# Designing a nanobody against a DUF2110 family protein

The target is a DUF2110 family protein from a Nitrososphaeria archaeon, and the sequence used here may be one domain of it.

Target sequence: MLVIWVPGEKHDKVLSRILSDDLASRASVISRDAKLLTGREGYYIRVMGTEEQETRAKELVGEDGRVVTGAELEEVVKALKEEDERSLSGMGLLFGGG

Starting binder, a 121-residue nanobody (VHH): QVQLQESGGGLVQPGGSLRLSCAASGRTSNIFASSWFRQAPGKEREFVAVAIGSSGVTFYADSVQGRFTVSRDDAKNTVYLQMNSLKPEDTAVYYCAIRIEINPYGDARYWGQGTQVTVSS

Structure prediction before any mutation:
């Protein structure tokens, strides 16, 4: 799993490079506003695929972003897991109060 | 499963126009990105255009910038490529690809079978 941080002004360009590349675009790719996950500015792009696909995506990012590691990576993963749990649990408090 | 059907290809003279369509059917909710690629004989497949999300942000290869326009009709799950000022070097098989977000952790990517565009006098 690869997580990249990009500044807001670079986000669409970097995402476009990944999604337009024949190899990297075969991976699972999601993008999230960093404010929604960690309160930071910018965006996270998560690429999940084969080693070759993830390596190609990293190359395409170049100097326009950075690989997320360590505690920041753990924070992003936790936030994505919480988002998924909210989606699966449903939020039908108004309609599913039974 | 998602199925993609391209249409609108054909033979056209230089300077002419074509509109390609890519209709998606099956499990098509939450299309995240819609792209066009093309492949000329003896060449690698190359990127043409992408429309990202519902924001309508679009990007184009340099070779088609200003001549091609990608657009989407989300109600019909259809993406279009309007191709104007066509040149012989635009001759290729054009492929549609879409990405559908399945959940917060993943997406699915689907390809069409391609439609031939031939630009010659």
């Amino acid at each position: 799993m690869l997580v990249i941080w990009v500044p807001g002004e670079k986000h669409d360009k970097v995402l476009s490079r990944i999604l337009s590349d024949d190899l990297a675009s075969r991976a699972s790719v999601i993008s999230r506003d960093a404010k929604l996950l960690t309160g930071r500015e910018g965006y996270y792009i998560r690429v999940m695929g084969t080693e070759e696909q993830e390596t190609r995506a990293k190359e395409l990012v170049g100097e326009d972003g950075r690989v997320v590691t360590g505690a920041e990576l753990e924070e992003v993963v936790k936030a994505l897991k919480e988002e998924d749990e909210r989606s699966l649990s449903g939020m039908g408090l108004l309609f599913g109060g039974g | 499963q998602v199925q993609l059907q391209e249409s609108g290809g054909g033979l056209v003279q230089p300077g002419g126009s074509l509109r390609l369509s890519c209709a998606a059917s099956g499990r098509t909710s939450n299309i995240f990105a819609s792209s066009w690629f093309r492949q000329a004989p003896g060449k690698e497949r190359e990127f043409v255009a992408v429309a990202i999300g519902s924001s309508g942000v679009t990007f184009y290869a340099d070779s088609v910038q200003g001549r091609f326009t990608v657009s989407r009709d989300d109600a019909k799950n259809t993406v279009y490529l309007q191709m104007n000022s066509l040149k012989p070097e635009d001759t290729a098989v054009y492929y549609c690809a879409i990405r559908i977000e399945i959940n917060p952790y993943g997406d699915a990517r689907y390809w069409g079978q391609g439609t031939q565009v031939t630009v010659s006098s």

The site on the target includes helical residues from Asp12 to Ser20, a stretch from Asp22 to Ala27, a strand from Ser28 to Arg32, the strand residues Arg46 and Met48, and the helical residues Leu80, Glu83 and Asp84. Numbering is sequential along each chain and follows no antibody scheme.

Every structure and binding outcome here comes from computation, not experiment. Each variant is made from, and compared with, the best design so far, called the parent sequence.

## CDR3 and its surroundings

What does Arg99Leu do in the binder's CDR3? It ranks worse, and Arg99 stays. A long, positive side chain becomes a shorter hydrophobic one, but neither sequence can be placed reliably on the target, so contacts cannot explain the result.

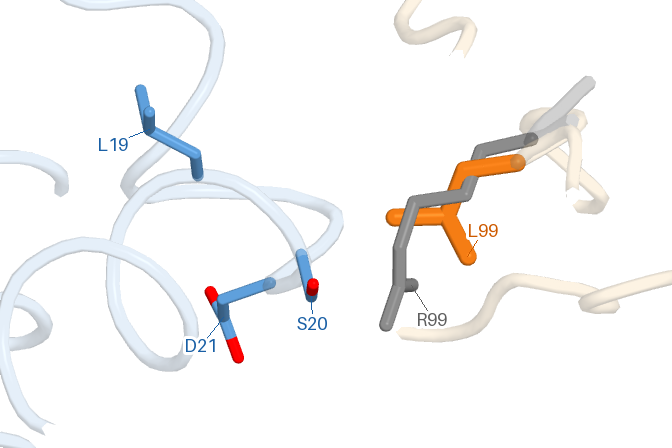
Arg99Leu near target Leu19, Ser20 and Asp21, with the parent laid onto the new pose, the old side chain gray, the new one orange and target residues blue. Dashes in these pictures mark polar contacts in a single prediction; the description keeps to bonds found in a majority of the models.

How does Pro104Ser fare in the same loop? It ranks about the same and is not kept. Serine frees the backbone from proline's ring, yet the binder's position on the target remains uncertain.

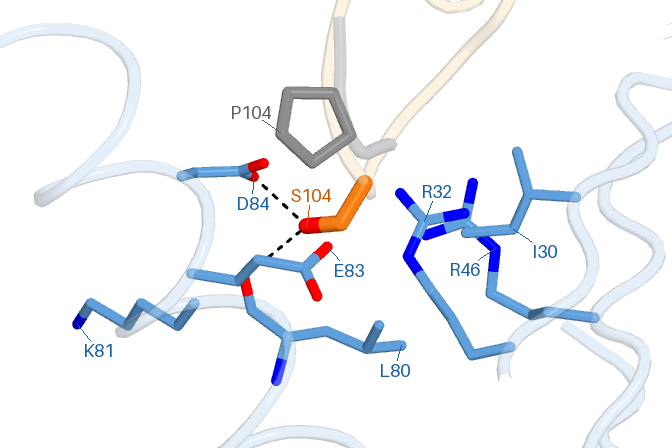
Pro104Ser with target Ile30, Arg32, Arg46, Leu80, Glu83 and Asp84.

What comes of Phe59Lys + Pro104Lys + Arg109Asp? The combination is predicted to be harmful and is dropped. It adds positive charges in CDR2 and CDR3 and reverses another in CDR3. Without a dependable model of either complex, the cause stays open.

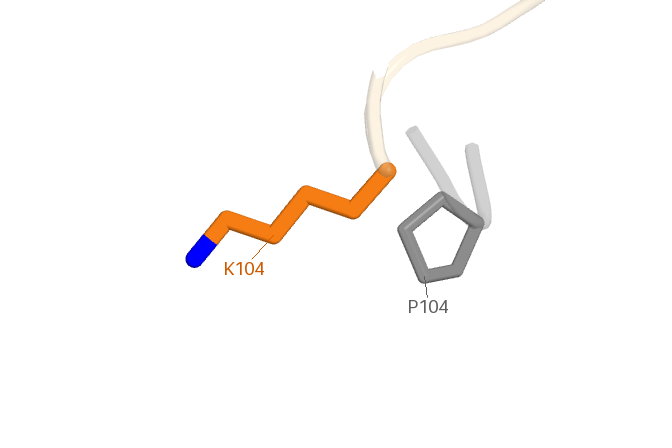
Pro104Lys, with the parent laid onto the new pose and no target residue near enough to draw.

Does Glu101Gln + Pro104His make a difference? The ranking is essentially unchanged, so the starting design remains the parent sequence. Removing a negative charge and replacing proline with histidine still leaves the nanobody without a well-defined place on the target.

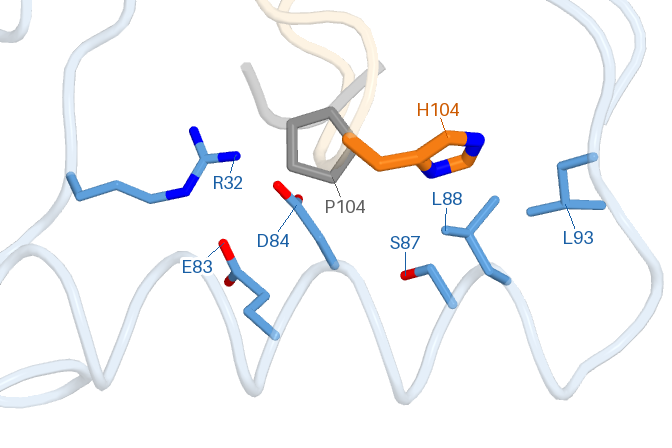
Pro104His with target Arg32, Glu83, Asp84, Ser87, Leu88 and Leu93.

What happens with Pro104Ala + Asp107Ser? This variant ranks better and becomes the parent sequence. A credible complex now emerges. Binder Ala104 rests against target Leu80, Glu83 and Asp84, and its backbone hydrogen-bonds to Asp84. Binder Ser107 bonds through its backbone to target Ser28 and through its hydroxyl to the backbone of Val29. Small, uncharged side chains may let the loop settle against helix and strand, though the contributions of the two mutations cannot be separated.

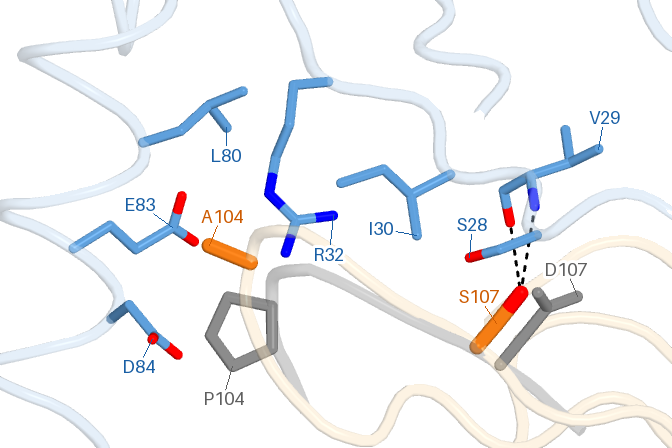
Pro104Ala + Asp107Ser with target Ser28, Val29, Leu80, Glu83 and Asp84.

## Around target Leu15 and Ser16

How does the binder respond to Asn30Asp + Phe32Trp + Ile52Met? It ranks far worse, and the mutations are discarded. In the parent sequence, CDR1 Phe32 lies against target Leu15, Val29, Ile30 and Ser31, CDR2 Ile52 meets Leu15, and binder Asn30 makes no lasting contact. The variant can no longer be placed reliably. Tryptophan may be too bulky here, but it is not tested alone.

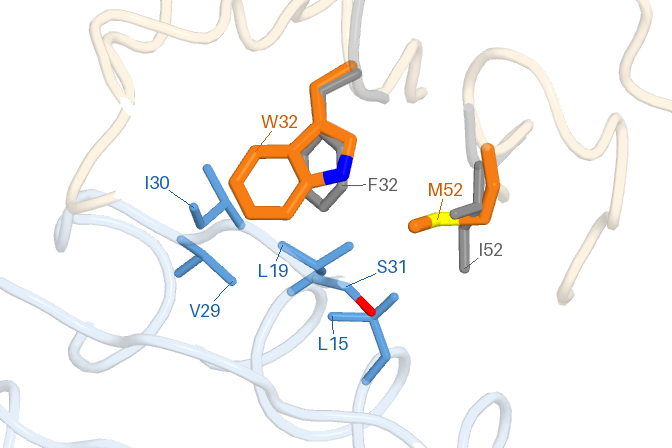
Phe32Trp + Ile52Met laid onto the parent's pose, with target Leu15, Leu19, Val29, Ile30 and Ser31.

What is the effect of Phe59Leu in CDR2? It is predicted to be harmless but brings no gain, so Phe59 stays. Both side chains lean on target Ser16, which suggests that leucine can stand in for the ring in this pose. Binder Phe32 also loses contact with target Ile30 and Ser31, at no evident net cost.

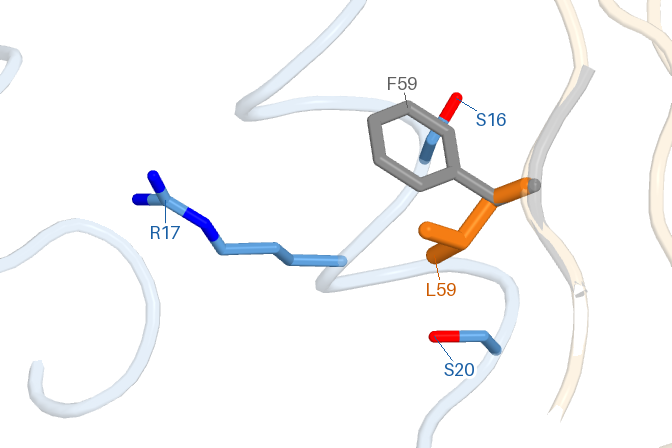
Phe59Leu near target Ser16, Arg17 and Ser20, with the parent laid onto the new pose.

## Around target Asp84 and Asp12

What does Tyr105Lys do in CDR3? The variant is expected to be a much stronger binder and is carried forward. Tyrosine lies against target Arg46, Leu80, Lys81 and Asp84 and hydrogen-bonds to the Lys81 backbone. Lysine gives up much of this, but keeps the bond from its backbone to Arg46 and forms a salt bridge with Asp84. A positive charge appears to suit this acidic spot better than broad aromatic contact.

Other shifts may contribute. Binder Ile52 reaches target Asp12, and binder Asn103 trades its contact with Asp84 for hydrogen bonds to target Arg32 and Ser87.

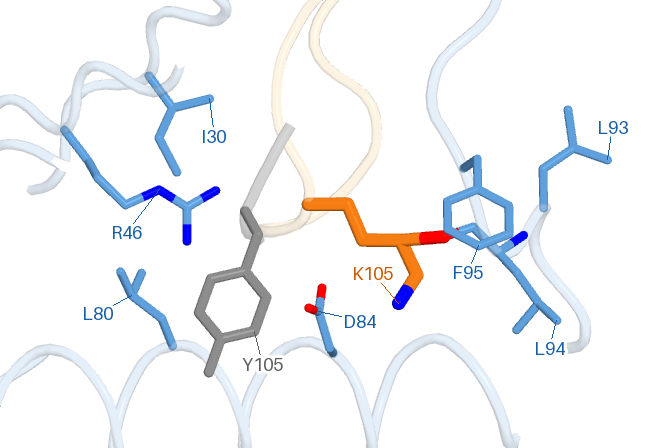
Tyr105Lys with target Ile30, Arg46, Leu80 and Asp84.

Where does Arg27Ile + Phe59Glu + Lys105Leu land? It ranks far worse and is set aside. Binder position 27 has no stable contact in either form. Leu105 still touches target Asp84 but loses the salt bridge and the backbone bond to Arg46. Binder Phe59 by now spans target Asp12, Lys13 and Ser16, whereas glutamate meets only Ser16, perhaps because Asp12 repels it. Either loss could matter.

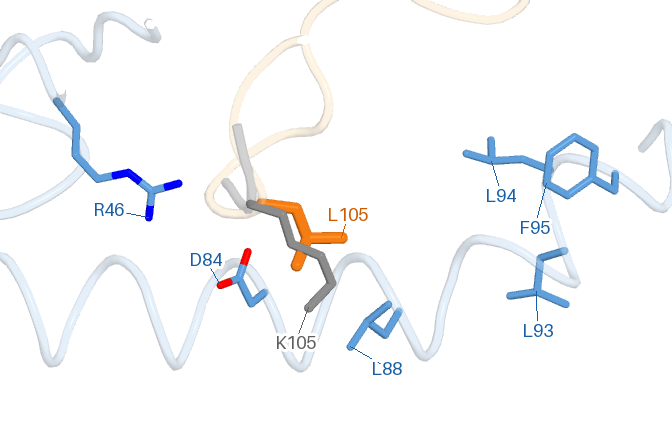
Lys105Leu with target Arg46, Asp84, Leu88, Leu93, Leu94 and Phe95.

Does Val57Ser in CDR2 change anything? It is predicted to be helpful and joins the parent sequence. Valine simply sits against target Asp12, while serine keeps that contact and adds a hydrogen bond. A hydroxyl is a natural partner for a carboxylate, which probably explains the gain, even though the salt bridge from binder framework Arg45 to target Asp22 is lost in this model.

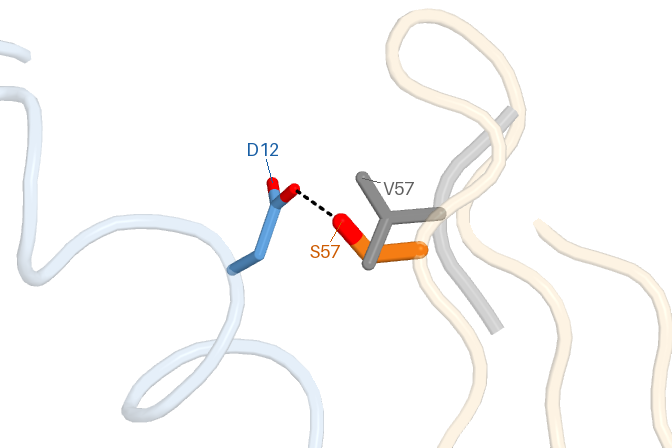
Val57Ser beside target Asp12.

## The Ser28 to Arg32 strand and nearby helices

What follows from Ala33Gly + Gly106Arg + Ser107Gly? A much weaker binder is expected, so the parent sequence stands. Binder position 33 loses its faint contact with target Leu19. Gly106 only grazes the target, whereas Arg106 bonds through its backbone to Ser28, lies on Ile30 and forms salt bridges with Glu83 and Asp84, while approaching the positive Arg32. Binder Gly107 holds target Val29 backbone to backbone, with no hydroxyl to offer.

Elsewhere, binder Arg109 gains a hydrogen bond, but Phe32, Asn103 and Ala104 lose contacts. Repulsion or a displaced loop may outweigh the new salt bridges.

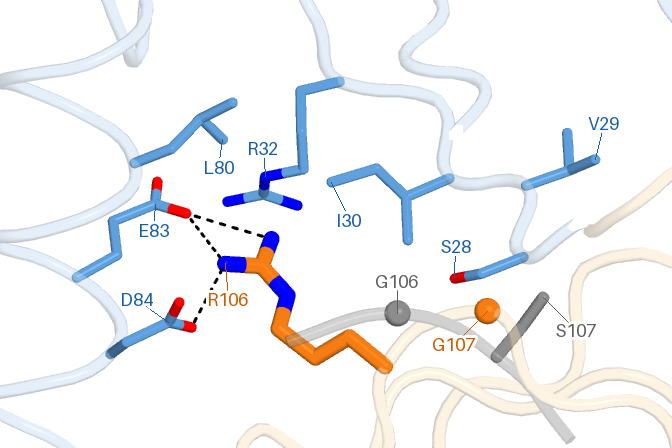
Gly106Arg + Ser107Gly with target Ser28, Val29, Ile30, Arg32, Glu83 and Asp84.

How does Ala33Phe + Lys105Val + Arg109Trp compare? It ranks far worse and goes no further. In the parent sequence, Ala33 brushes target Leu19, Lys105 engages target Arg46 and Asp84, and Arg109 hydrogen-bonds to target Ser25. The variant yields no trustworthy complex, so crowding by the new rings and the loss of positive charge are only possible explanations.

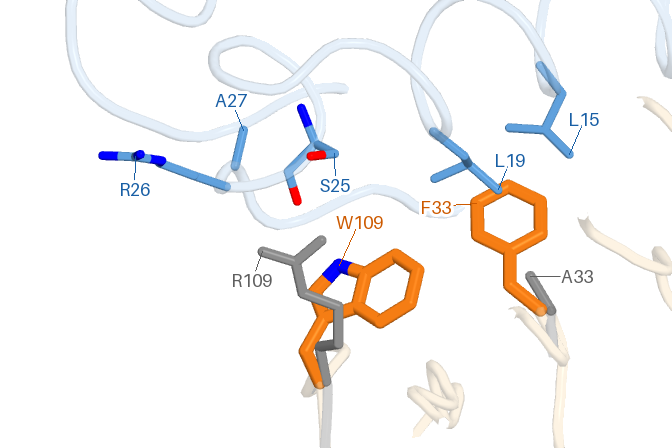
Ala33Phe + Arg109Trp laid onto the parent's pose, with target Leu15, Leu19, Ser25, Arg26 and Ala27.

What does Phe59Leu do in the present parent sequence? This time it ranks worse, and Phe59 is retained. The ring now covers target Asp12, Lys13 and Ser16, while leucine reaches only Ser16. When this mutation was neutral, phenylalanine also touched only Ser16, so its cost seems to depend on how much contact the ring has to lose.

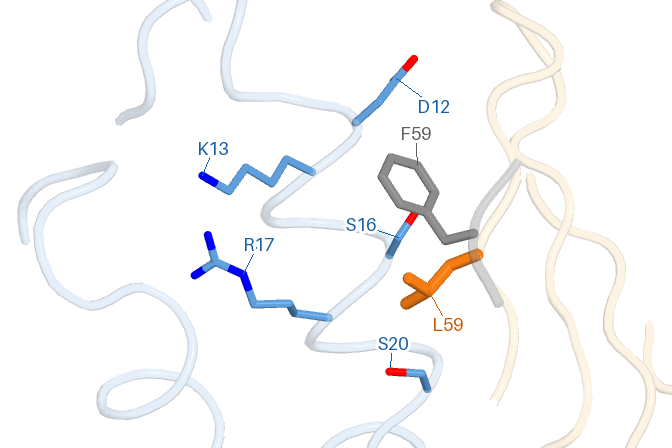
Phe59Leu with target Asp12, Lys13, Ser16, Arg17 and Ser20.

What is the result of Ile52Leu + Asn103Gly + Ala108Ile? The variant ranks better, and all three mutations are kept. Binder Leu52 touches target Asp12 and Leu15, as isoleucine does. Gly103 keeps the backbone bond to target Arg32 but gives up contact with Ser87, and binder position 108 makes no persistent contact either way.

Nearby, binder Ala104 gains a backbone bond to target Asp84, although it and Lys105 no longer pack against that residue. Binder Glu101 also stops lying close to the like-charged target Glu83. Glycine may let CDR3 sit more comfortably, but no mutation can be credited alone.

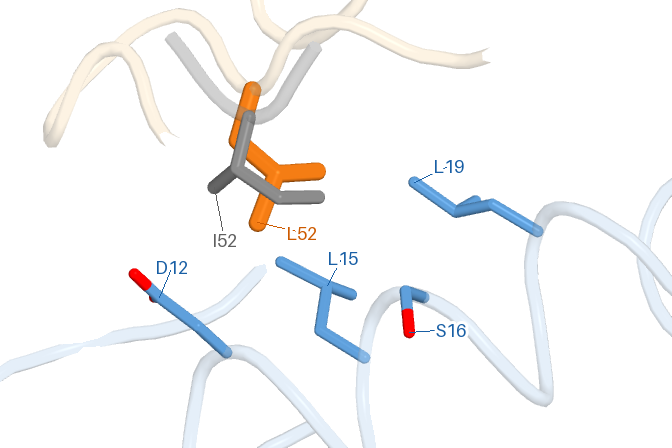
Ile52Leu with target Asp12, Leu15, Ser16 and Leu19.

How does Ala104Lys fare? It is predicted to be very harmful, and alanine stays. Binder Ala104 nestles against target Leu80 with its backbone bonded to Arg46 and Asp84. Lysine only skims Arg46, Asp84 and Leu88, and binder Gly103 loses its bond to target Arg32. Despite the acidic residues nearby, a long side chain here seems to dislodge the loop.

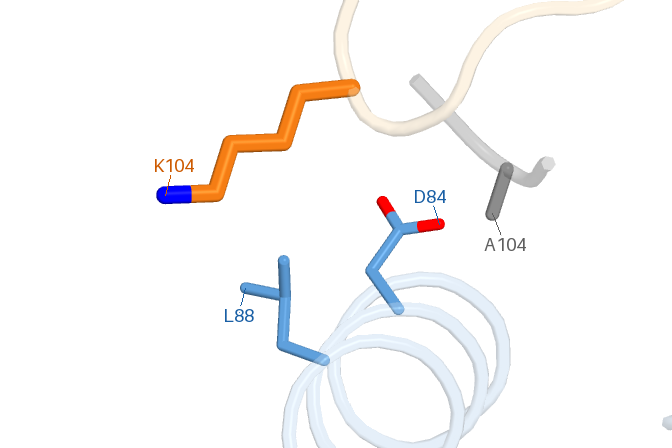
Ala104Lys near target Asp84 and Leu88, with the parent laid onto the new pose.

What happens with Phe32Leu + Ser107Tyr + Arg109Lys? This variant is expected to be a far weaker binder and is not kept. Binder Leu32 meets target Leu19 in place of the patch that phenylalanine covers. Tyr107 exchanges serine's strand hydrogen bonds for a bond to the target Arg26 backbone and contact with Ala27 and Ser28. Lys109 scarcely reaches arginine's partner, target Ser25.

Binder Arg99 gains contact with target Val29, but Gly103 and Lys105 lose their backbone bonds, suggesting that the disturbance spreads along CDR3.

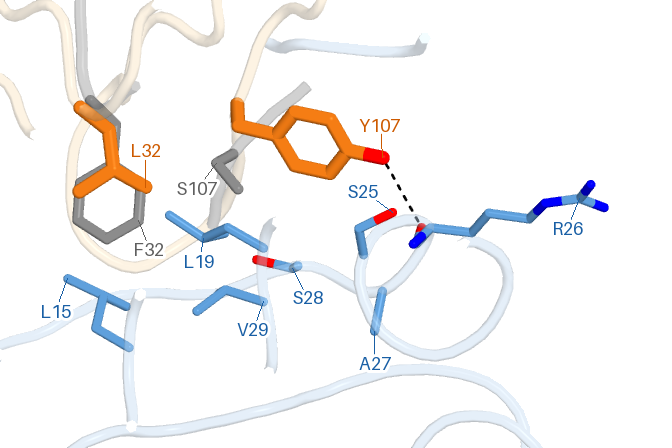
Phe32Leu + Ser107Tyr with target Leu15, Leu19, Arg26, Ala27, Ser28 and Val29.

What does Phe32Tyr + Gly103Pro + Lys105Arg bring? It ranks worse, leaving the parent sequence unchanged. Binder Tyr32 keeps most of the ring's contacts and adds hydrogen bonds to target Ser31. However, Pro103 touches target Ser87 instead of bonding to Arg32, and Arg105 loses lysine's links to target Arg46 and Asp84, merely brushing Ser28 and Met48. Binder Ala104 gains packing against Asp84 but loses Leu80 and its bond to Arg46. The CDR3 losses plausibly outweigh any gain in CDR1.

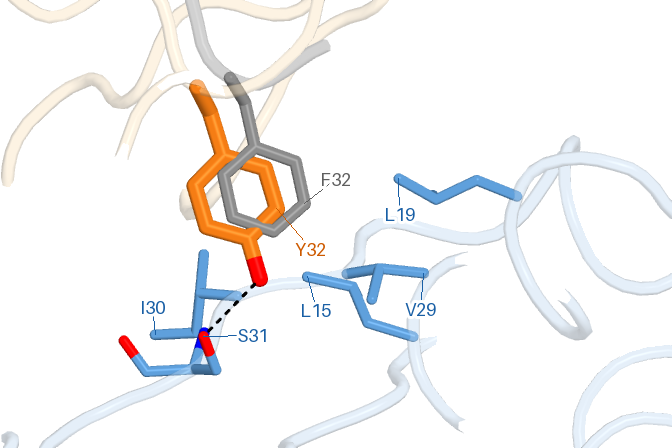
Phe32Tyr with target Leu15, Leu19, Val29, Ile30 and Ser31.

## The whole interface

The best design carries Ile52Leu + Val57Ser + Asn103Gly + Pro104Ala + Tyr105Lys + Asp107Ser + Ala108Ile. It ranks far better than the start, and its interface is predicted with confidence.

Final sequence: QVQLQESGGGLVQPGGSLRLSCAASGRTSNIFASSWFRQAPGKEREFVAVALGSSGSTFYADSVQGRFTVSRDDAKNTVYLQMNSLKPEDTAVYYCAIRIEIGAKGSIRYWGQGTQVTVSS

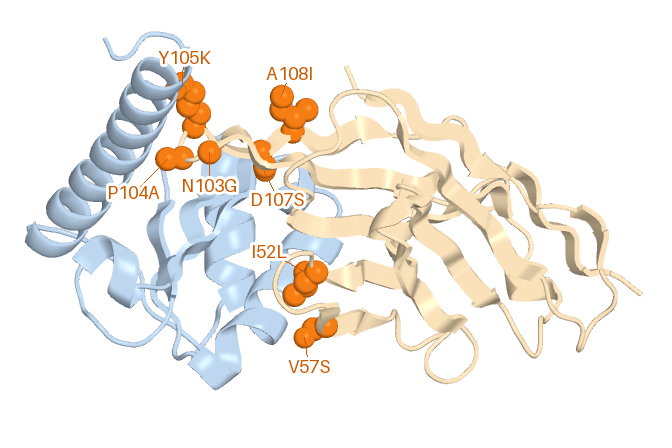
The final complex, with the target pale blue, the binder pale orange and side chains that differ from the start as orange spheres.

The predictions favor a CDR3 whose backbone can hydrogen-bond to target Ser28, Arg32, Arg46 and Asp84. The best design achieves this with small residues at binder positions 103, 104 and 107, alongside a lysine at 105 that pairs with Asp84. Its unchanged Arg99 bonds to the target backbone at Ser25 and Ala27, its Glu101 pairs with target Arg32, and its Arg109 bonds to target Ser25.

Outside CDR3, they favor a hydroxyl at binder position 57, joining Ser55 at target Asp12, and phenylalanine at 59 along that helix. Hydrophobic Phe32 and Leu52 on the binder cover target Leu15, while framework Arg45 and Phe47 meet target Asp22 and Ser20, respectively.

Single mutations support Ser57, Phe59, Ala104 and Lys105 most directly, and argue against lysine at 104, leucine at 99 and, in the later pose, leucine at 59. Less certainly, because these mutations come in groups, the predictions disfavor replacing Phe32, Lys105 or Ser107, putting proline at 103, or adding bulk at 33 or 106. Above all, they favor side chains that complement the target while leaving the backbone hydrogen bonds of CDR3 intact.